# Mutants of a 93-residue minibinder against a MurR/RpiR family transcriptional regulator from Streptomyces

Target, MurR/RpiR family transcriptional regulator (possibly one domain of it): MAEEGSLLDRAGKTFPAEVAKTLTALPPHDLDHAVRLLADPKRRLTLGGGRFTHLLAQYLGLHLMQLREDVRFLPDRDVERTATLTSLGRRDVLVLFDYRRYEQDRVVMAGLVRERGSKVLLFTDTWLSPVTSRADVVLPCRVTAPSPCDSLVPTLATIETVVAGVVETLGEAAHEHLRKTEDVAQHLGLA
Starting binder: MKLSKKEKKELSKELKKELKELIKEYKETKDVEVAKKIDKVQLKIVKSDLTDDEKEDVFLEIPKLDSEYGIKYTEFGPVKDEFLAENPDYYDN

Computed backbone of the complex, before any changes:
Amino acid sequence: MAEEGSLLDRAGKTFPAEVAKTLTALPPHDLDHAVRLLADPKRRLTLGGGRFTHLLAQYLGLHLMQLREDVRFLPDRDVERTATLTSLGRRDVLVLFDYRRYEQDRVVMAGLVRERGSKVLLFTDTWLSPVTSRADVVLPCRVTAPSPCDSLVPTLATIETVVAGVVETLGEAAHEHLRKTEDVAQHLGLA
Amino acid sequence: MKLSKKEKKELSKELKKELKELIKEYKETKDVEVAKKIDKVQLKIVKSDLTDDEKEDVFLEIPKLDSEYGIKYTEFGPVKDEFLAENPDYYDN
Repeated sequence: MAEEGSLLDRAGKTFPAEVAKTLTALPPHDLDHAVRLLADPKRRLTLGGGRFTHLLAQYLGLHLMQLREDVRFLPDRDVERTATLTSLGRRDVLVLFDYRRYEQDRVVMAGLVRERGSKVLLFTDTWLSPVTSRADVVLPCRVTAPSPCDSLVPTLATIETVVAGVVETLGEAAHEHLRKTEDVAQHLGLA
Repeated sequence: MKLSKKEKKELSKELKKELKELIKEYKETKDVEVAKKIDKVQLKIVKSDLTDDEKEDVFLEIPKLDSEYGIKYTEFGPVKDEFLAENPDYYDN
């Protein structure tokens, strides 16, 4: 299909439209459930992604680390990853990102932790990863781009929406955690 | 044979209508046989000559899911293990 206009014209129409379509299509109850899982201070959050989507996991995870305790990333090394997954139980939430070309180990991983009583939150594209059948909450995001490469822009907007919801849910506790984080960063000479 | 632009527009409209009607019926009945019909429409969308953007647009007719109605993405569509086993090339587009 031929695209009309300059690259900037096409990108300027496509990216905002895809964000709007994604956010409008998200079921409010599912978004609220995702926020409640991520904001629950009694839960431990473990985030993991794949080839490119590990960047999404890190982006969400770093935001969450500013807001609450008990946030970690799924390790890359096999022994550490196995140990981490073995440790998950009823208080845990595993946050996964699985977009086409889907990865079989994500399906296995989600099933395993669900058997141990953990909750699974899945970000995926509109084709719905096979992980969906092992998830408690699914947030599908559009991936249309003005190029053959899939876009993660709608997912980033969804992540920022979720982060805003977590801030609202935690209220003063999030602000207190931010202040503690800033105090530590200042002592380290980072802020 | 590839579809013309006009034929794609008609197909998209037809698929949106079919999906919307079945989802409405499922919300009212919670009948598993309606969910199976929704699976078949999703397969039609995936296998169609529509572009990826056009396919995503048709999927926007899927209603927002609400736990009070018991409709989750896991209750219908391509992600059920049985459906995927019967359609192993579902993701091969």

Every structure and effect below is the expectation of a structure prediction model, not a measurement, and real binding may differ.

1. The first mutant combines three replacements in the starting binder, which serves as the baseline: Tyr73 to Asn and Lys80 to Trp in helix 4, and Tyr91 to Phe in the C-terminal loop. It is predicted to bind far worse, so the baseline stays. Before the change, binder Tyr73 packs against target Leu128, Thr132 and Val138, while Lys80 has no steady target contact. Tyr91 packs on target Tyr102, Leu128 and Pro130, and its side chain hydrogen-bonds to the backbone of Leu128. The mutant gives no docked arrangement clear enough to read new contacts from. Losing two tyrosine hydroxyls and one aromatic ring may contribute, but the three changes can't be separated here.

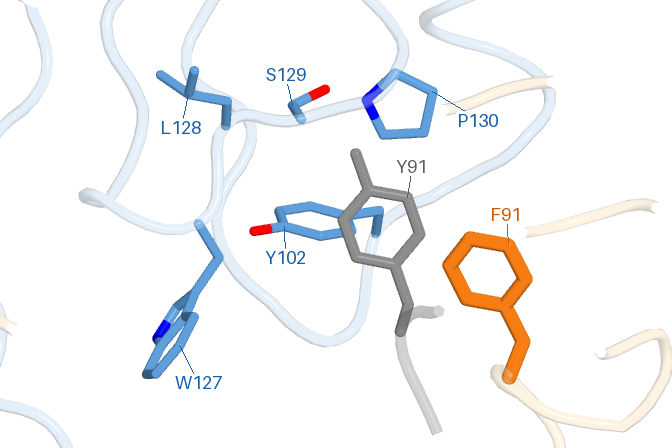
Binder Tyr91 to Phe near target Tyr102, Trp127, Leu128 and Pro130, with the old side chain in gray, the new one in orange and the target's residues in blue. The close-ups each come from a single predicted structure, whose polar contacts are dashed; the text follows the consensus of the predictions, so the two can differ.

2. Next come Ser67 to Arg in helix 3, Asp81 to Glu in helix 4 and Tyr90 to Lys in the C-terminal loop. This mutant is also expected to be a much weaker binder, and none of it is kept. In the baseline, Ser67 lies at the edge of the contact area near target His29, Asp81 forms a salt bridge with target Arg134, and Tyr90 only grazes target Trp127. Glu81 keeps the negative charge, whereas Arg67 and Lys90 both add positive charge, and Arg67 is far bulkier than serine. That added charge and bulk could be unwelcome, but the model's placement of the complex is too uncertain to show which replacement matters.

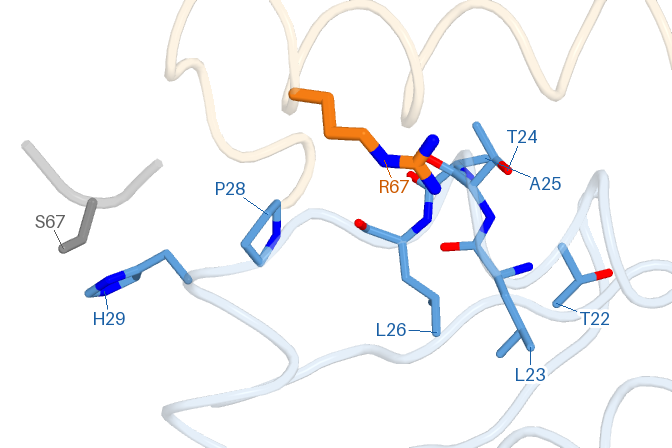
Binder Ser67 to Arg near target Thr24, Ala25, Pro28 and His29.

3. Two helix 3 replacements follow: Glu54 to Ser and Leu65 to Phe. Together they are predicted to destabilize the complex strongly, and the baseline is unchanged. Neither original residue has a steady contact with the target, so no known interaction is being removed. One replacement deletes a negative charge and the other enlarges a hydrophobic side chain. With no reliable pose for the mutant, the contacts don't explain the drop. It does show that a position away from the interface isn't automatically free to change.

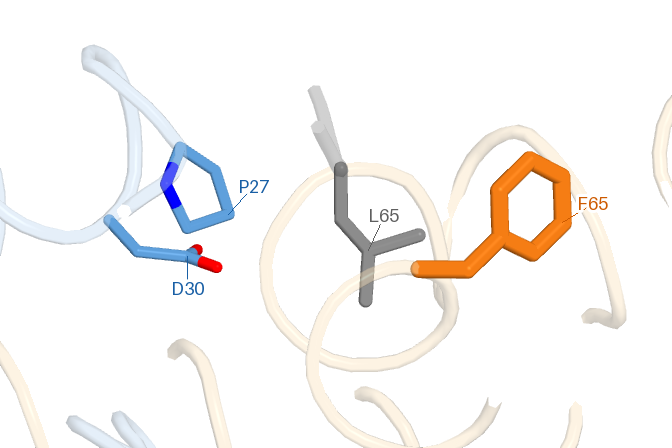
Binder Leu65 to Phe near target Pro27 and Asp30.

4. This mutant carries Pro63 to Phe in helix 3, together with Tyr73 to Asn and Lys80 to Trp in helix 4. It outperforms the baseline in silico, and all three replacements are carried forward. Pro63 has no steady target contact, but Phe63 packs on target Pro27, Leu128, Val138 and Pro140. Asn73 keeps contact with Thr132 and Val138 while giving up Leu128, and Trp80 makes only a light contact with Ser133. Elsewhere, binder Asp53 gains a salt bridge with target Lys21. A likely reason for the improvement is the large aromatic surface that Phe63 offers to a hydrophobic patch. Still, the set was tested as a whole, so Phe63 can't claim the full effect.

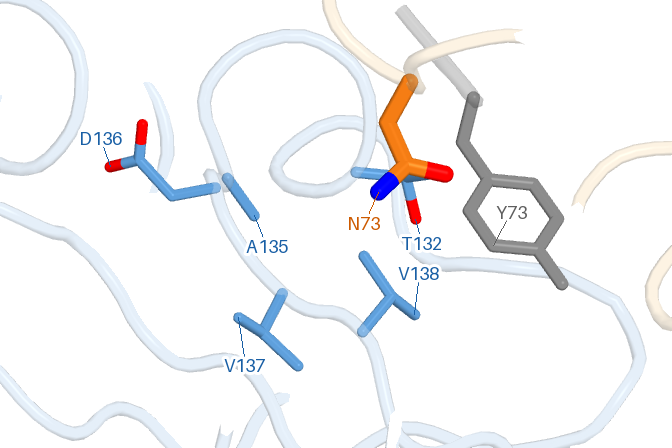
Binder Tyr73 to Asn near target Thr132, Ala135, Val137 and Val138.

5. Now Phe63 becomes Leu and Ser67 becomes Gln, both in helix 3. The pair is predicted to bind much worse than the baseline and is dropped. Phe63 is the residue packed against target Pro27, Leu128, Val138 and Pro140, and Ser67 now packs on Pro27 and hydrogen-bonds to target Asp30. Leucine is still hydrophobic but has no ring and covers less surface, while glutamine is larger than serine. Either could disturb this crowded stretch, though the model offers no dependable pose in which to check.

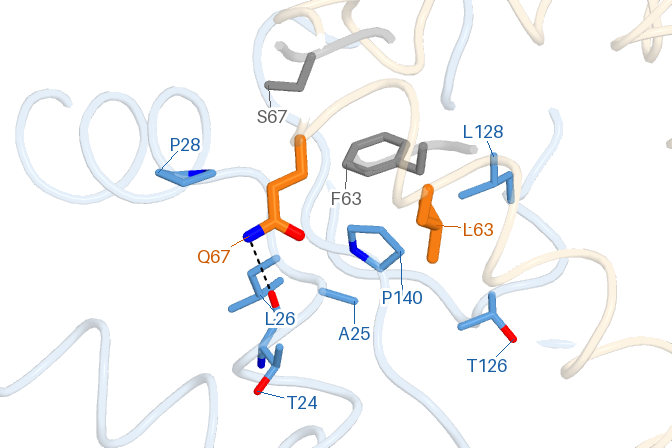
Binder Phe63 to Leu and Ser67 to Gln near target Ala25, Pro28, Leu128 and Pro140.

6. Glu56 to Asp in helix 3 is paired with Asn73 to Ala in helix 4. The mutant underperforms the baseline by a wide margin in silico, and neither replacement is kept. Glu56 normally hydrogen-bonds to target Thr126 and Thr144 and to the backbone of Val143 and Thr144, and packs on Thr126, Trp127 and Arg142. Asp56 instead forms a salt bridge with target Arg100 and hydrogen-bonds to Thr126 and Trp127, losing its contacts with Arg142, Val143 and Thr144. Meanwhile, binder Asp52 loses its own salt bridge with Arg100, and Ala73 keeps Thr132 but not Val138. The shorter acid probably can't maintain the whole network that glutamate does, although Ala73 may share the blame.

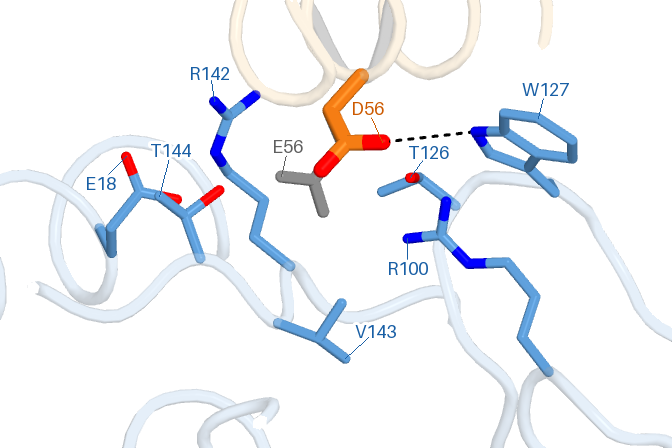
Binder Glu56 to Asp near target Arg100, Thr126, Arg142, Val143 and Thr144.

7. The same Glu56 to Asp replacement returns, this time with Lys64 to Leu, also in helix 3. Again the complex is expected to be far weaker, so the baseline keeps Glu56 and Lys64. Lys64 makes only marginal contact with target Thr24, Ala25 and Pro27, and leucine removes its positive charge. Asp56 has the right charge but less reach, which fits the previous mutant. Here, however, the docked pose is too unsure to show what happens to either residue's contacts, and the two effects remain tangled.

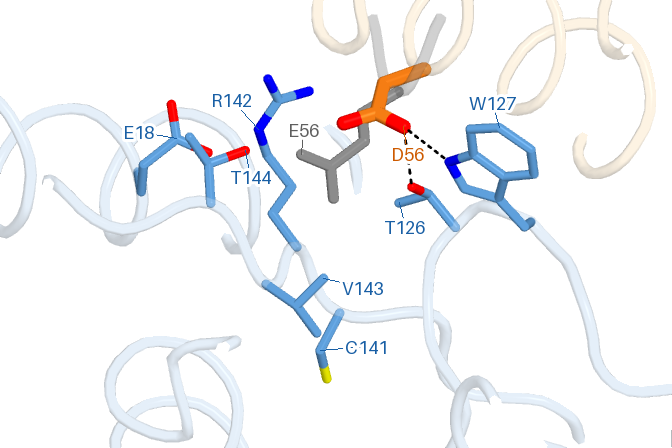
Binder Glu56 to Asp near target Thr126, Trp127, Arg142, Val143 and Thr144.

8. Glu56 to Arg and Lys64 to Glu reverse the charge at both helix 3 positions. This mutant is predicted to destabilize the complex severely, and it is discarded. Glu56 sits close to target Glu18, a like-charge pairing that might seem worth relieving with arginine. But it also touches target Arg142 and hydrogen-bonds around Thr126 and Thr144. Placing a positive side chain beside Arg142 is a plausible liability. No trustworthy pose emerges to confirm that, and Glu64 is a second possible cause.

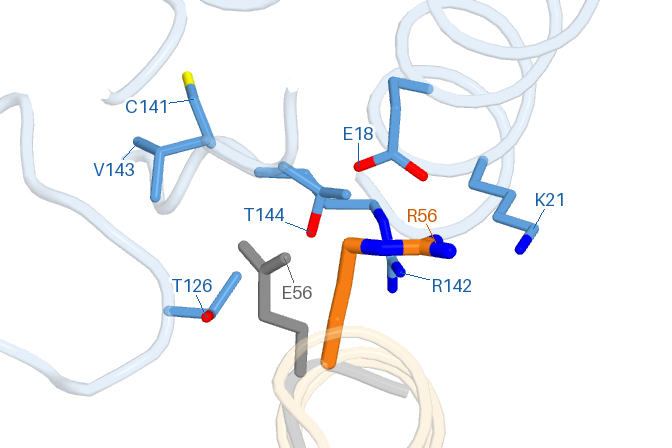
Binder Glu56 to Arg near target Glu18, Lys21, Thr126, Arg142 and Thr144.

9. Three replacements arrive together: Gly77 to Glu in helix 4, and Tyr91 to Phe and Asp92 to Asn in the C-terminal loop. The mutant is expected to be a much weaker binder than the baseline, which remains in place. Yet Glu77 gains salt bridges with target Arg114 and Arg134, where Gly77 barely reached Ser133. Phe91 still packs on Tyr102 and Pro130 but loses Trp127, Leu128 and the hydrogen bond to the Leu128 backbone, since phenylalanine has no hydroxyl. Residue 92 has no steady target contact in either form. The losses at 91 may outweigh the new charge pairs, but this is only a partial explanation.

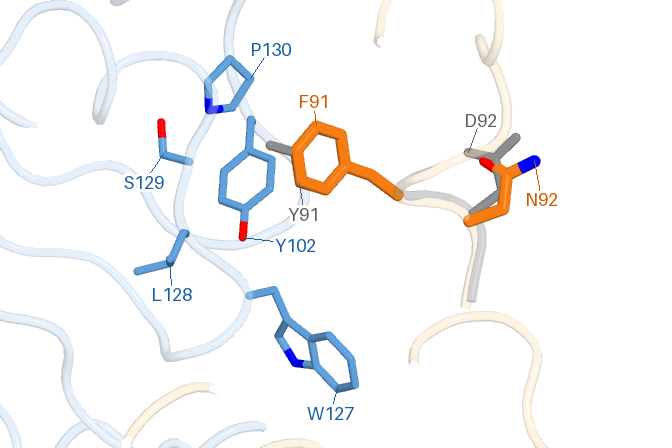
Binder Tyr91 to Phe and Asp92 to Asn near target Tyr102, Trp127, Leu128 and Pro130.

10. Leu43 to Phe in helix 2 is now combined with Tyr91 to Phe and Asp92 to Asn. This mutant, too, is predicted to bind far worse, and the baseline is retained. Leu43 has no steady target contact beforehand, and neither does Asp92. Tyr91 is the one residue of the three with a clear role, packing on target Tyr102, Trp127, Leu128 and Pro130 and hydrogen-bonding to the Leu128 backbone. Loss of its hydroxyl may hurt, but without a convincing pose the contribution of each replacement is unknown.

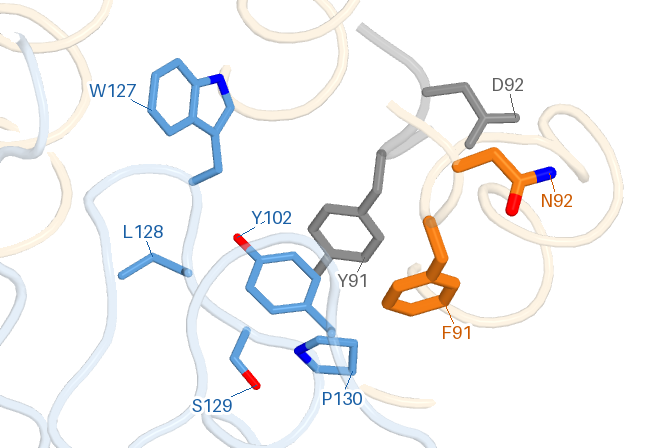
Binder Tyr91 to Phe and Asp92 to Asn near target Tyr102, Trp127, Leu128 and Pro130.

11. Asp66 to Met in helix 3 and Asp92 to Asn in the loop each remove a negative charge. The mutant is predicted to stabilize the complex relative to the baseline, and both replacements are carried forward. Neither position makes steady target contact before or after the change. The one gain is nearby, where the backbone of binder Ser67 now hydrogen-bonds to target His29. That is a thin basis for the improvement, so the contacts leave most of it unexplained.

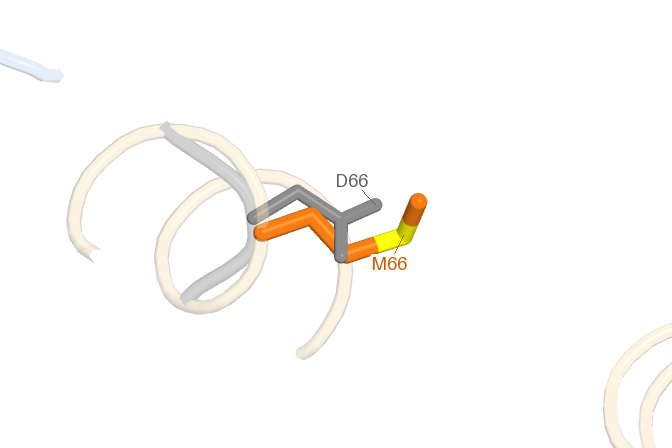
Binder Asp66 to Met, with no target residue close enough to be drawn.

12. Leu43 to Phe, Gly77 to Glu and Tyr91 to Phe are now made together in the updated baseline. This mutant is expected to be a stronger binder, and all three replacements are kept. Phe43 packs on target Leu128, and Glu77 forms a salt bridge with target Arg134. Phe91 gives up Trp127 and the Leu128 backbone hydrogen bond but packs on Tyr102, Glu103, Gln104, Val107 and Pro130. Binder Gln42, Phe59 and Trp80 also gain contact with Leu128, while Phe63 loses it. Extra hydrophobic contact plus a well-matched charge pair is a reasonable explanation. Since Phe91 also appears in weaker mutants, its value seems to depend on its surroundings.

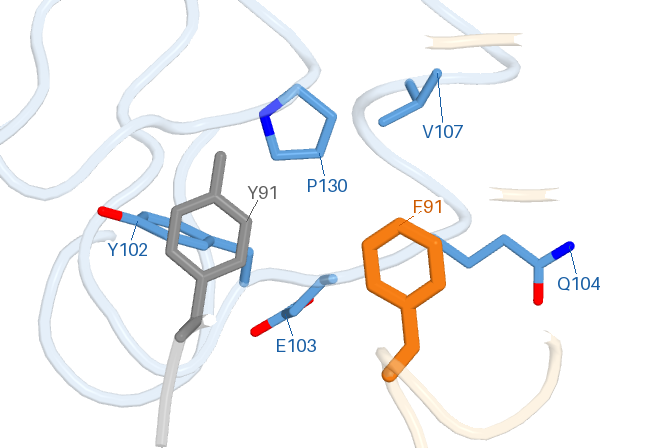
Binder Tyr91 to Phe near target Tyr102, Glu103, Gln104, Val107 and Pro130.

13. The next set is Asp52 to Arg and Phe63 to Val in helix 3, with Leu84 to Ile in helix 4. It is predicted to bind much worse, and the baseline holds. Arg52 isn't idle: it forms a salt bridge with target Asp150 and hydrogen-bonds to the backbone of Ala145, Ser147 and Pro148. But the Asp52 salt bridge with target Arg100 is gone, and Val63 keeps only Pro140 from a set that included Pro27 and Val138. Residue 84 stays peripheral. Swapping an acid for a base near Arg100 and shrinking an aromatic residue are both plausible costs, and they can't be weighed separately.

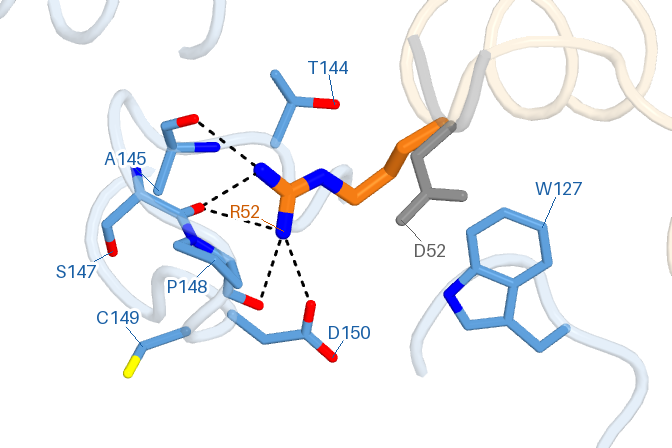
Binder Asp52 to Arg near target Trp127, Ala145, Ser147, Pro148 and Asp150.

14. Ser67 to Tyr in helix 3 is tested with Phe91 to Gln in the loop. The mutant falls far below the baseline in silico and isn't carried forward. Tyr67 still packs on target Pro27 and His29 but loses the hydrogen bonds to His29 and Asp30. Gln91 keeps Tyr102, Gln104 and Pro130, gains a backbone-to-backbone hydrogen bond with Tyr102, and loses Glu103 and Val107. Binder Gln42, Phe43 and Phe59 also lose their packing on Leu128. A polar side chain probably suits the mostly hydrophobic setting of residue 91 less well than a ring, though Tyr67 may be equally responsible.

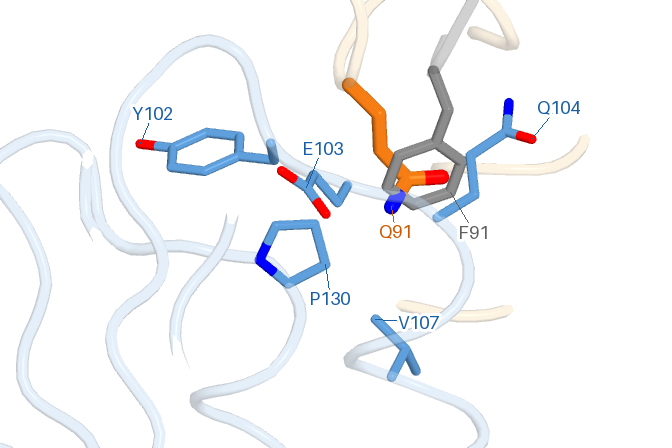
Binder Phe91 to Gln near target Tyr102, Glu103, Gln104, Val107 and Pro130.

15. Two helix 4 replacements, Thr74 to Gln and Asp81 to Tyr, form this mutant. It is predicted to destabilize the complex markedly, so the baseline stands. Gln74 trades packing on target Arg134 for hydrogen bonds to Asp136 and the backbone of Ala135. Tyr81 still packs on Arg134 but can't replace the salt bridge made by Asp81. Glu77 gains a salt bridge with target Arg114, yet Phe43 loses Leu128 and Trp80 loses Ser129. Removing the negative charge opposite Arg134 is a sensible suspect, but Gln74 was changed at the same time.

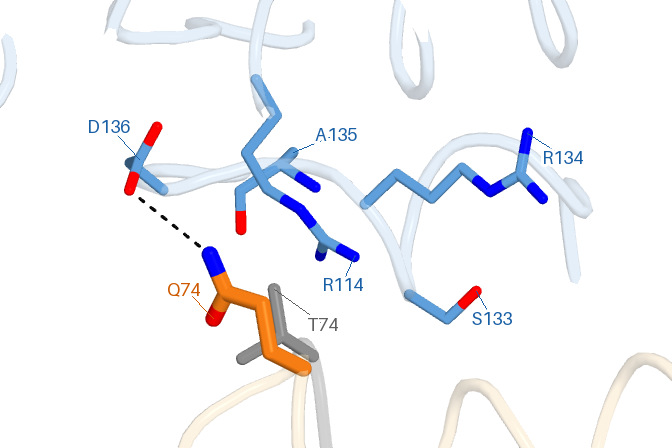
Binder Thr74 to Gln near target Arg114, Ser133, Arg134, Ala135 and Asp136.

The best design overall is the mutant from paragraph 12, which is predicted to bind far better than the starting binder. It combines Phe43, Phe63, Met66, Asn73, Glu77, Trp80, Phe91 and Asn92.

Final binder: MKLSKKEKKELSKELKKELKELIKEYKETKDVEVAKKIDKVQFKIVKSDLTDDEKEDVFLEIFKLMSEYGIKNTEFEPVWDEFLAENPDYFNN

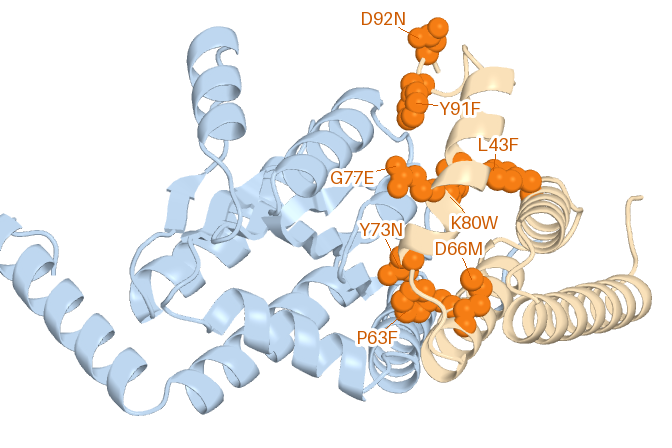
The whole final complex, with the target in pale blue, the binder in pale orange and the side chains that differ from the start as orange spheres.

What does this target want from a binder? The predictions favor acids facing its basic residues. In helix 3, Asp52 pairs with target Arg100, while Asp53 and Asp57 pair with Lys21 and Arg142. In helix 4, Glu77 and Asp81 pair with Arg134. Glu56 looks valuable for its hydrogen bonds around Thr126, Val143 and Thr144, despite sitting near Glu18. Both aspartate and arginine there appear only in weaker mutants, always with a companion change.

The predictions also favor broad hydrophobic side chains: Phe63 against Pro27, Val138 and Pro140, Phe43 and Trp80 against Leu128, and Phe91 against Tyr102, Val107 and Pro130. Leucine or valine at 63 and glutamine at 91 accompany losses, but Phe91 itself does well only in some combinations. Ser67 is best left small and polar, as arginine, glutamine and tyrosine all occur in weaker mutants.

The things to avoid, then, are reversing the acids, trimming Phe63 and crowding position 67. Because every mutant changed at least two residues, these are leanings rather than isolated effects, and single replacements would be the natural way to test them.